Substitutions in a minibinder against a dipteran glutathione transferase

The target was a glutathione transferase from Diptera, with the sequence: MIALLIIRCFRFSRVIMSYLVSVYGKDESLYPKDFRSRAIVDQRLHFDLGTLYQRVVDYYFPTIFFGAHLDQTKKAKLAEALGWFDAMLKPYQWSAANHFTIADISLCVTVSQIEAFQFDLLPYPRVRAWLQKCKDELEPHGYHDINVTGAETLAALFRSKLKQ

The starting binder had the sequence: MTKEELKESIKKDLRKYADAAKKSGNSIISLLLFLHQAQNILIAKMVENDKDYTEDEVMDIVDEAFND

This is the structural model for those sequences.
Amino acid sequence: MIALLIIRCFRFSRVIMSYLVSVYGKDESLYPKDFRSRAIVDQRLHFDLGTLYQRVVDYYFPTIFFGAHLDQTKKAKLAEALGWFDAMLKPYQWSAANHFTIADISLCVTVSQIEAFQFDLLPYPRVRAWLQKCKDELEPHGYHDINVTGAETLAALFRSKLKQ
Amino acid sequence: MTKEELKESIKKDLRKYADAAKKSGNSIISLLLFLHQAQNILIAKMVENDKDYTEDEVMDIVDEAFND
Repeated sequence: MIALLIIRCFRFSRVIMSYLVSVYGKDESLYPKDFRSRAIVDQRLHFDLGTLYQRVVDYYFPTIFFGAHLDQTKKAKLAEALGWFDAMLKPYQWSAANHFTIADISLCVTVSQIEAFQFDLLPYPRVRAWLQKCKDELEPHGYHDINVTGAETLAALFRSKLKQ
Repeated sequence: MTKEELKESIKKDLRKYADAAKKSGNSIISLLLFLHQAQNILIAKMVENDKDYTEDEVMDIVDEAFND
């Protein structure tokens, strides 16, 4: 019960992001209105929610909620998704465009959580470079005080549940 | 700890992130970062204390923490 509610809240915050930016956002480049550009942003948001973030949940959350042992099959699935994301970064300077969009916010929250879990990102050089750009871009918006500290809260809980 | 005491503890921890968002200019981006990370606080507190909240209670806690 509790796990399903929290997972729905996680999915809801990613879904509501496009709404909040569309209604209250002043910078149209965050969520472009032209059909082709928006389709790419939307594809990256769907990739984050349905694949990358879901595989973080699949691998880490059983330990967090139930103390379960880590599953190497789910680790491999997460590694696969990071490889797909690394390839998605090749054609653009950002995740979905040559400028910063809400896709970068959504994916950065996911990848910074992966980093906080100390998952090995060395095999994904475009992801690592992109993550640093996101850190620099988001710092005036509270990246460290909000995102890093929040990701560490969950990572610390994970580590406490992993140890015997 | 009672469920009401835990609610106040959660709001106290969330206020640190809400204050950081406000200090960062209360931008749409800082709000999105707050919303994404509030869930990590909620997960941690509920798991550590073996308590649950309804969906409406969770939404109220987050709203109160941000708007206080």

All structures and effects on binding described here were obtained by computation, not by experiment.

The first design changed lysine 51 to arginine and aspartate 52 to serine in a binder loop. Lys51 had grazed target Ile2, and Asp52 had rested against it. The pair was predicted not to change binding relative to the starting binder, which remained the reference. Neither new residue held a contact, and binder Ile43 and Met46 lost target Ile6, suggesting that this edge of the interface contributed little.

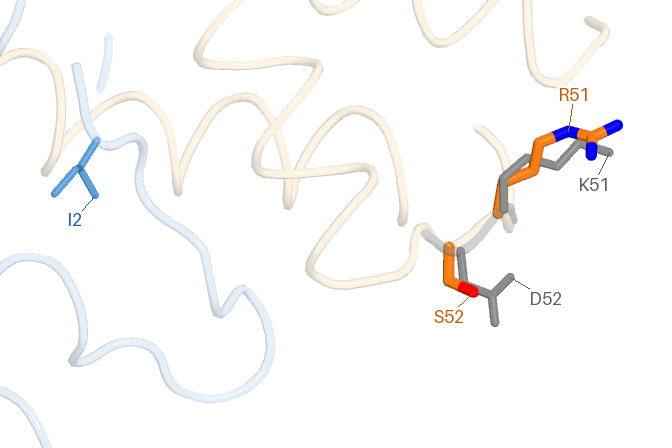
Lysine 51 to arginine and aspartate 52 to serine near target Ile2, with old side chains in gray, new ones in orange and target residues in blue. Dashes in these pictures mark polar contacts in a single prediction; a bond that most other predictions lack is treated as absent in the text.

The second design changed alanine 21 to arginine in helix 1 and glutamate 48 to aspartate in helix 2. The old residues had only brushed target Ile146 and Leu157, respectively. Predicted binding was about equal to that of the reference, which was retained. The new side chains were just as peripheral, which probably explained the tolerance.

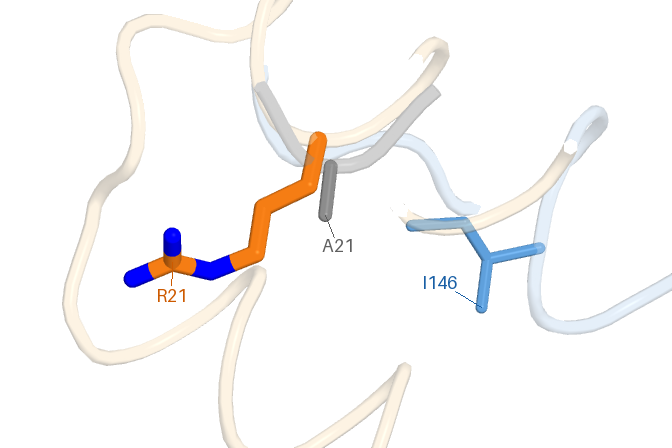
Alanine 21 to arginine beside target Ile146.

The third design changed leucine 31 to isoleucine and histidine 36 to glutamate, both in helix 2. Leu31 had no persistent target contact, whereas His36 lay against target Arg14, Met17 and Val109. When placed in the reference, the pair seemed favorable to predicted binding, and this design became the new reference. Glu36 kept those neighbors and added a salt bridge to target Arg14 and a hydrogen bond to Ser13, while Ile31 made no lasting contact. Charge pairing was the likely source of the gain, although neither substitution was tested alone.

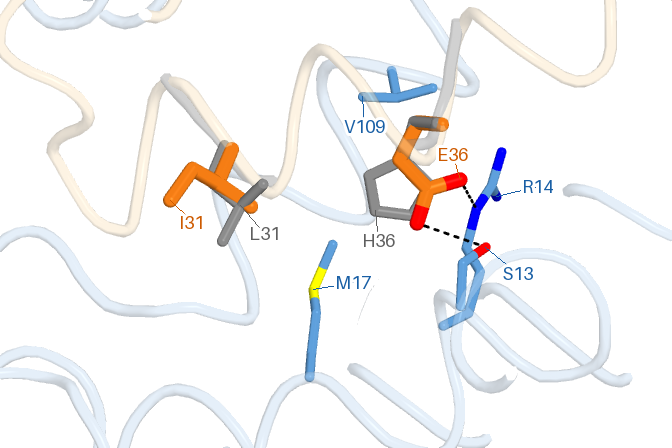
Histidine 36 to glutamate and leucine 31 to isoleucine, with target Ser13, Arg14, Met17 and Val109.

The fourth design changed isoleucine 29 to threonine and serine 30 to leucine in helix 2. Ile29 had nestled among target Leu30, Ile105 and His141, and Ser30 had touched His141. For this binder, the pair was predicted to hinder binding severely and was discarded. The complex could not be modelled reliably, so any explanation was tentative. Threonine may have been too small and polar for the hydrophobic patch, or leucine too bulky beside target His141.

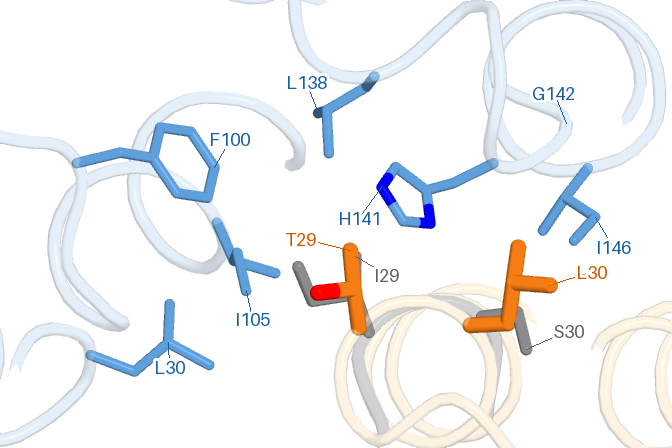
Isoleucine 29 to threonine and serine 30 to leucine, with target Leu30, Ile105 and His141.

The fifth design changed alanine 20 to aspartate in helix 1 and isoleucine 41 to valine in helix 2. Ala20 had sat against target Ile146, and Ile41 had skimmed Thr153. Together they were predicted to hurt binding and were not kept. Asp20 still touched target Ile146 but brought its negative charge close to Asp145, while Val41 fell out of contact. Repulsion between the carboxylates was a plausible cause, though the shorter valine may have contributed.

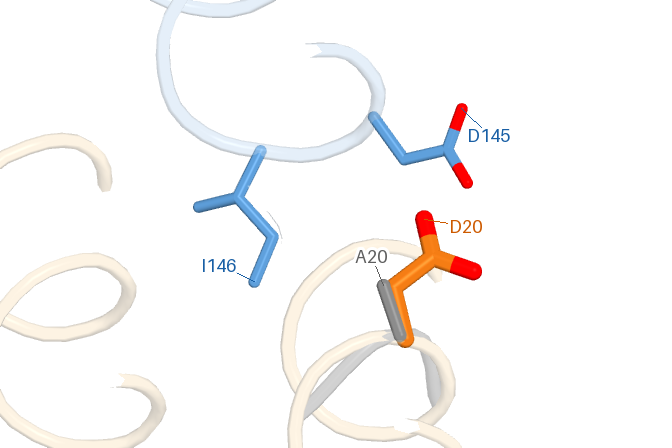
Alanine 20 to aspartate beside target Asp145 and Ile146.

The sixth design changed leucine 32 to phenylalanine and leucine 33 to glutamate in helix 2. Leu32 had contacted target Met17, Leu20 and Ile105, and Leu33 had contacted His141, Ile146 and Asn147. Predicted binding was far worse than that of the reference, and the design was dropped. Phe32 left target Leu20 and spread toward Ser13, Arg14, Ser106 and Val109, whereas Glu33 retained only Ile146. A charge in place of a packed leucine was probably costly, and the ring may have crowded its site.

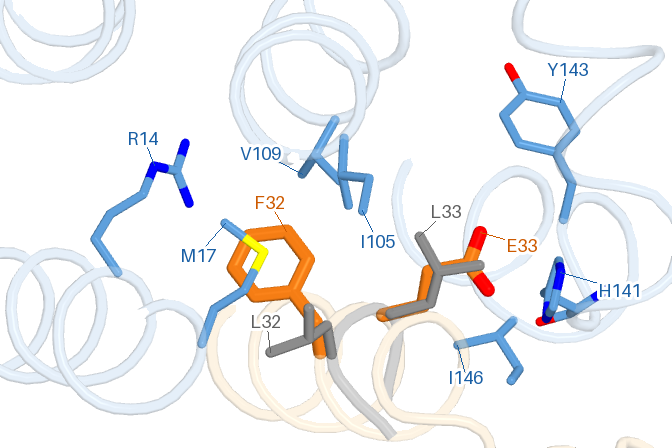
Leucine 32 to phenylalanine and leucine 33 to glutamate, with target Met17, Ile105, His141 and Ile146.

The seventh design changed leucine 42 to glycine in helix 2, where the leucine had shown no consistent target contact. When placed in the reference, the substitution seemed strongly unfavorable to predicted binding and was rejected. No dependable binding arrangement emerged, and lost contacts did not explain the result. Glycine's flexibility and lack of a side chain may have destabilized the helix that carried most of the interface.

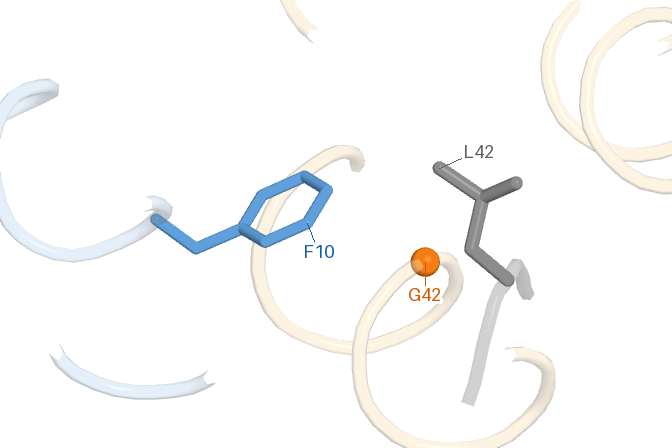
Leucine 42 to glycine near target Phe10.

The eighth design changed glutamate 36 to aspartate in helix 2 and glutamate 55 to lysine in helix 3. Glu36 had engaged target Ser13, Arg14, Met17 and Val109, while Glu55 had no stable partner in this model. For this binder, the pair was predicted to hinder binding and was set aside. Asp36 kept target Ser13 and Val109 but lost Met17 and the salt bridge to Arg14, and Lys55 touched Cys9. Aspartate, one carbon shorter, was apparently unable to reach the arginine, but the charge reversal at 55 could also have mattered.

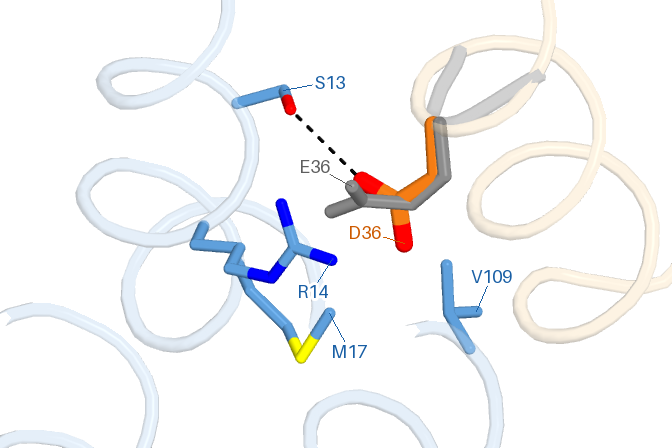
Glutamate 36 to aspartate, with target Ser13, Arg14, Met17 and Val109.

The ninth design changed serine 24 to alanine in helix 1 and serine 30 to alanine in helix 2. Both serines had touched target His141, and Ser24 had hydrogen-bonded to the backbone of Pro140. The pair was predicted to help binding, and this design became the reference. Both alanines stayed against target His141, and the hydrogen bond disappeared. Alanine favors helices and is easier to bury than serine, which may have outweighed that loss at one or both positions.

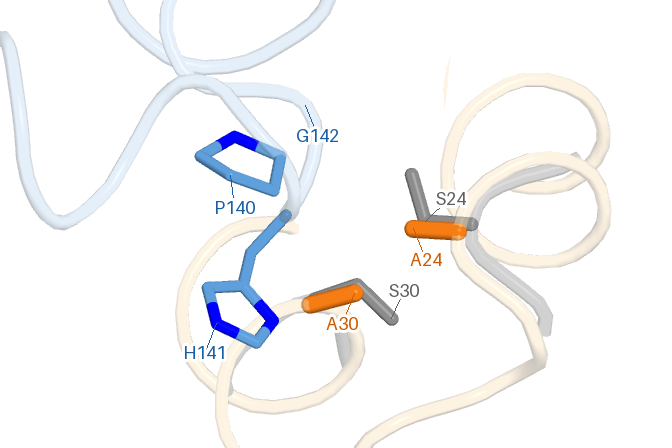
Serine 24 to alanine and serine 30 to alanine, with target Pro140, His141 and Gly142.

The tenth design changed isoleucine 29 to phenylalanine and glutamate 55 to lysine. Ile29 had contacted target Leu30, Ile105 and His141, and in this reference Glu55 formed a salt bridge with Arg8. Predicted binding was worse than that of the reference, so neither substitution was kept. Phe29 additionally reached target Phe100 and Leu138, but binder Leu33 lost His141, and Lys55 contacted target Cys9 instead of Arg8. Either crowding by the ring or the lost charge pair could have been responsible.

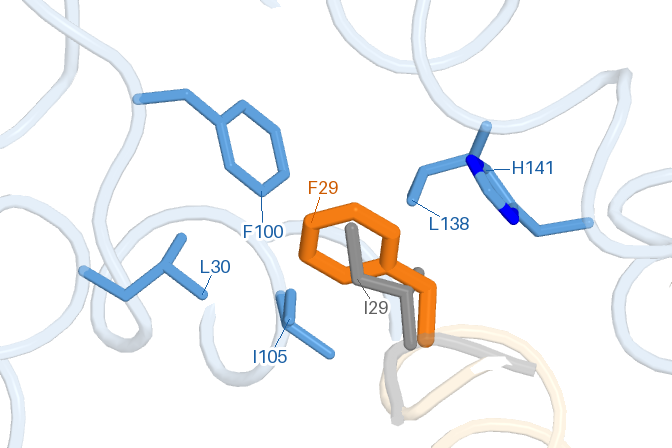
Isoleucine 29 to phenylalanine among target Leu30, Phe100, Ile105, Leu138 and His141.

The eleventh design changed leucine 32 to isoleucine, at a position resting on target Met17. When placed in the reference, the substitution seemed inconsequential for predicted binding and was not adopted. Ile32 preserved that contact, although binder Ile28 lost target Val21. An aliphatic side chain of the same size apparently served equally well.

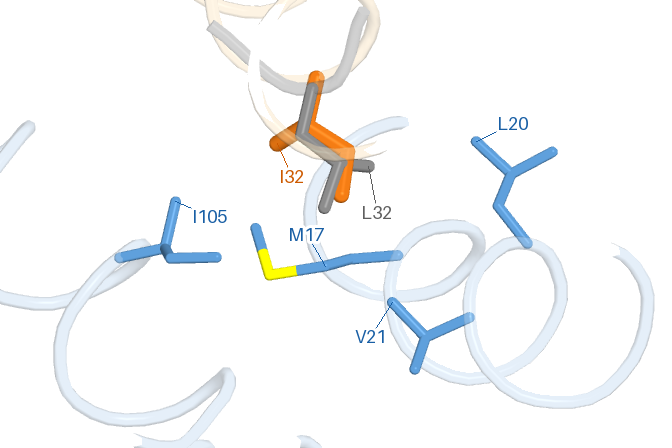
Leucine 32 to isoleucine, with target Met17, Leu20, Val21 and Ile105.

The twelfth design changed alanine 30 to glycine and leucine 32 to lysine. Ala30 had contacted target His141, and Leu32 had contacted Met17. For this binder, the pair was predicted to hinder binding and was discarded. Gly30 only grazed target His141 and Ile146, and binder Ile29 lost target Leu30. Lys32 lay along target Met17 and Ile105 and hydrogen-bonded to the Ser13 backbone. That bond probably could not offset a charge in nonpolar surroundings, a helix loosened by glycine, or both.

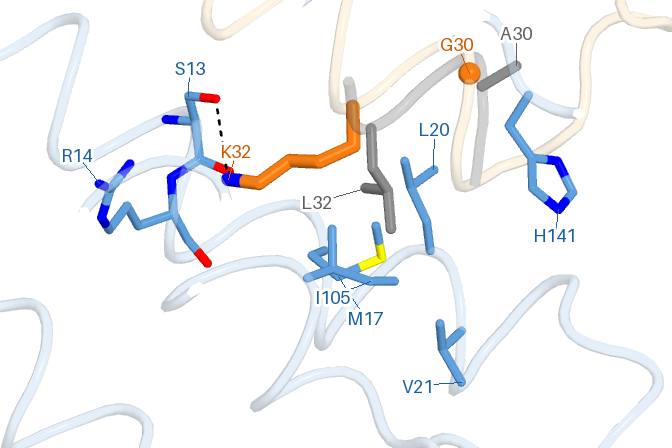
Leucine 32 to lysine and alanine 30 to glycine, with target Ser13, Met17, Ile105 and His141.

The thirteenth design changed isoleucine 28 to tryptophan at the start of helix 2, where the isoleucine had covered target Leu20 and Val21. It was predicted to leave binding essentially unchanged, and the reference stood. Trp28 added target Tyr24 and Ile105, while binder Ile29 lost target Leu30. The site seemed open enough to accept a large ring without rewarding it.

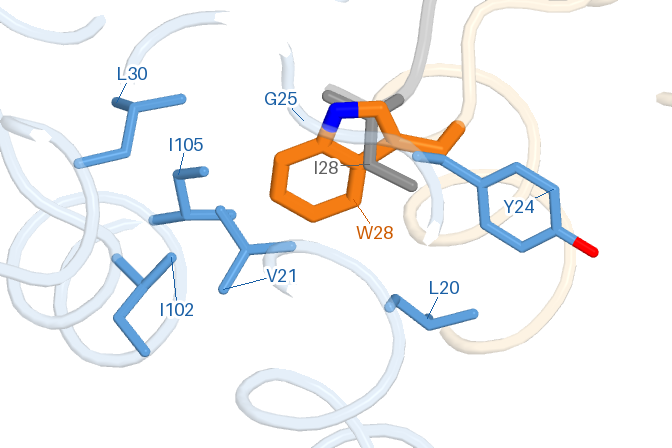
Isoleucine 28 to tryptophan, with target Leu20, Val21, Tyr24 and Ile105.

The fourteenth design changed tyrosine 17 to phenylalanine in helix 1. Tyr17 had lain across target Ile146, Thr149 and Gly150, hydrogen-bonding to Thr149 and the Gly150 backbone. Predicted binding was better than that of the reference, and the substitution was carried forward. Phe17 kept the same packing without the hydrogen bonds. The ring therefore seemed to be what mattered, and the hydroxyl's bonds may not have repaid the cost of removing it from water.

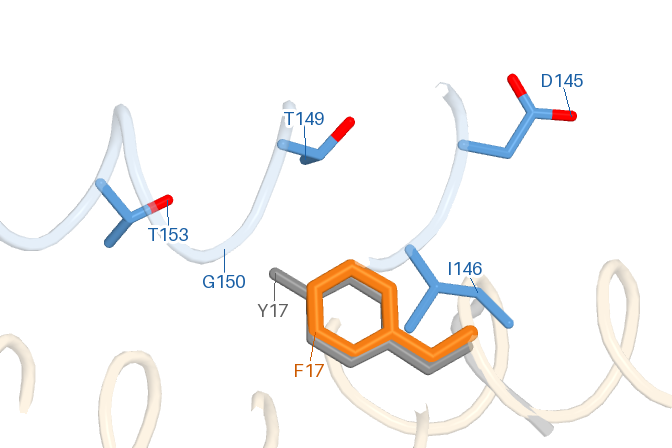
Tyrosine 17 to phenylalanine, with target Ile146, Thr149 and Gly150.

The fifteenth design changed isoleucine 28 to valine and, in helix 3, phenylalanine 66 to tyrosine. Ile28 had touched target Leu20, Val21 and Gly25, while Phe66 had no regular target partner. When placed in the reference, the pair seemed inconsequential for predicted binding and was not retained. Val28 kept the same neighbors and Tyr66 gained none, again suggesting that size mattered little at 28.

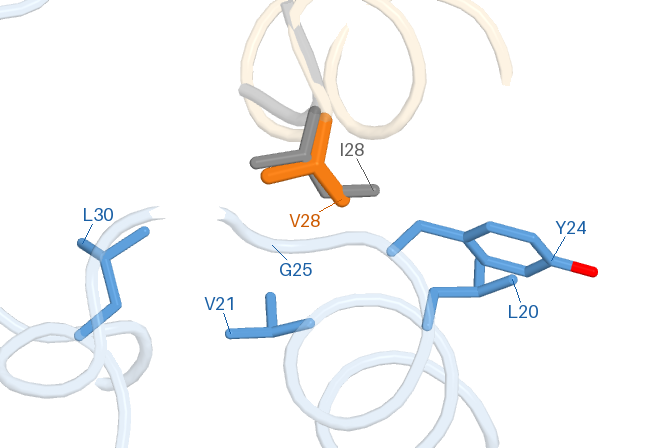
Isoleucine 28 to valine, with target Leu20, Val21 and Gly25.

The sixteenth design changed only phenylalanine 66 to tyrosine, at a position without sustained target contact. For this binder, the substitution was predicted to be binding-neutral, and the reference stood. The added hydroxyl presumably had no target group to engage.

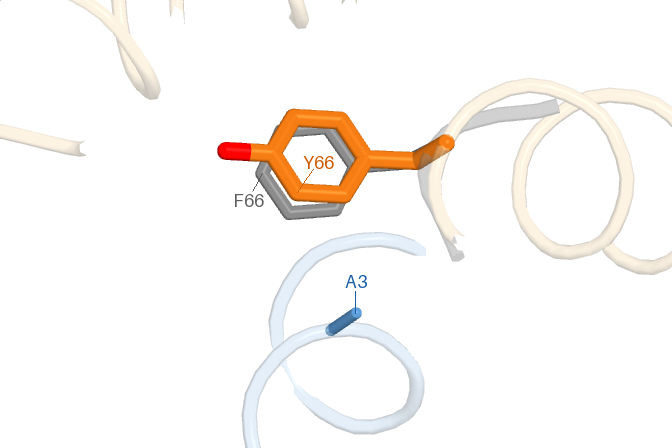
Phenylalanine 66 to tyrosine, with target Ala3.

The seventeenth design changed alanine 21 to valine together with phenylalanine 66 to tyrosine. Ala21 had brushed target Ile146, and Phe66 lay outside the interface. The pair was predicted not to alter binding appreciably and was not adopted. Val21 remained marginal and Tyr66 unengaged. As with arginine earlier, position 21 seemed too peripheral to matter.

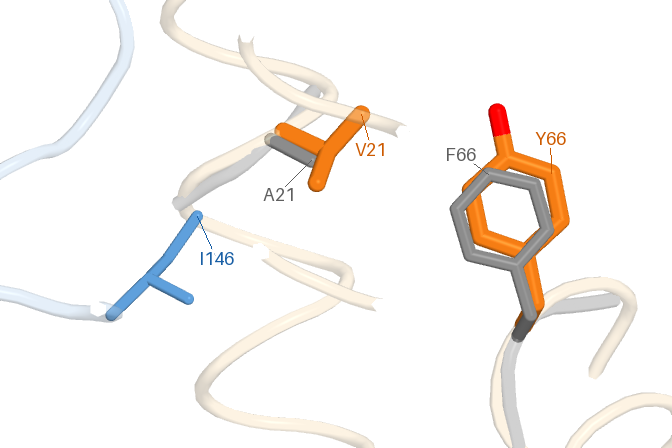
Alanine 21 to valine and phenylalanine 66 to tyrosine, with target Ile146.

The eighteenth design changed leucine 42 to isoleucine. In this reference, Leu42 leaned on target Phe10. Predicted binding was about equal to that of the reference, which was retained. Ile42 kept the contact. Set beside the glycine result, this suggested that the position needed a substantial side chain but not leucine's exact shape.

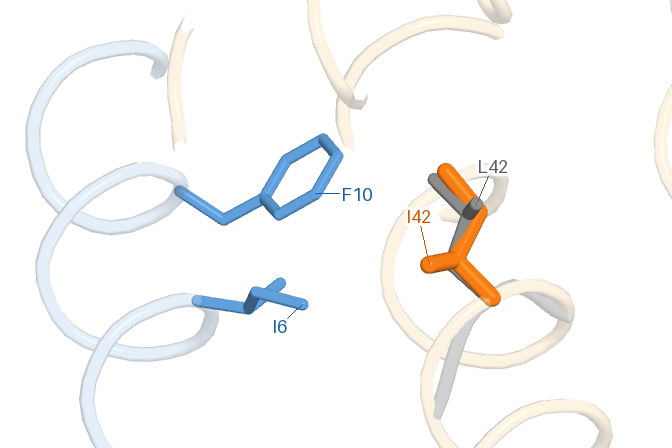
Leucine 42 to isoleucine, with target Ile6 and Phe10.

The fourteenth design was the best overall, with a confidently modelled interface and far better predicted binding than the starting binder. It carried tyrosine 17 to phenylalanine, serine 24 to alanine, serine 30 to alanine, leucine 31 to isoleucine and histidine 36 to glutamate.

Its sequence was: MTKEELKESIKKDLRKFADAAKKAGNSIIAILLFLEQAQNILIAKMVENDKDYTEDEVMDIVDEAFND

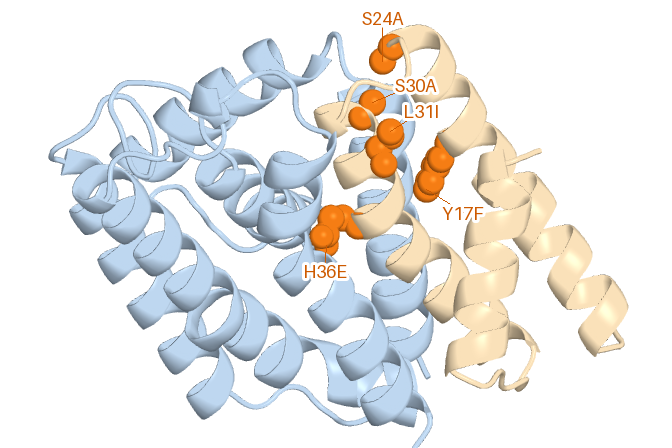
The final complex, with the target in pale blue, the binder in pale orange and side chains differing from the start as orange spheres.

Overall, the predictions favored an interface carried by binder helix 2, with medium-sized aliphatic residues at 29, 32 and 33 against target Met17, Leu20, Leu30, Ile105 and His141, and another at 42 beside Phe10. They favored glutamate at 36, long enough to reach target Arg14, alanines at 24 and 30 against His141, and phenylalanine at 17 over Ile146, Thr149 and Gly150. Binder Gln37 and Asn40 hydrogen-bonded to target Asn147 and Gln113, respectively, and binder Ile43 and Val47 covered the patch around target Phe65, but these positions were never varied. Binder positions 21, 28 and 66 tolerated the replacements tried.

The predictions disfavored glycine within helix 2 and, on the less certain evidence of paired substitutions, charges at 32 or 33, an acid facing target Asp145, lysine at 55 near target Arg8, threonine at 29, and added bulk at 29, 30 or 32. They favored well-fitted nonpolar side chains and a well-placed charge pair over simply adding contacts or hydrogen bonds.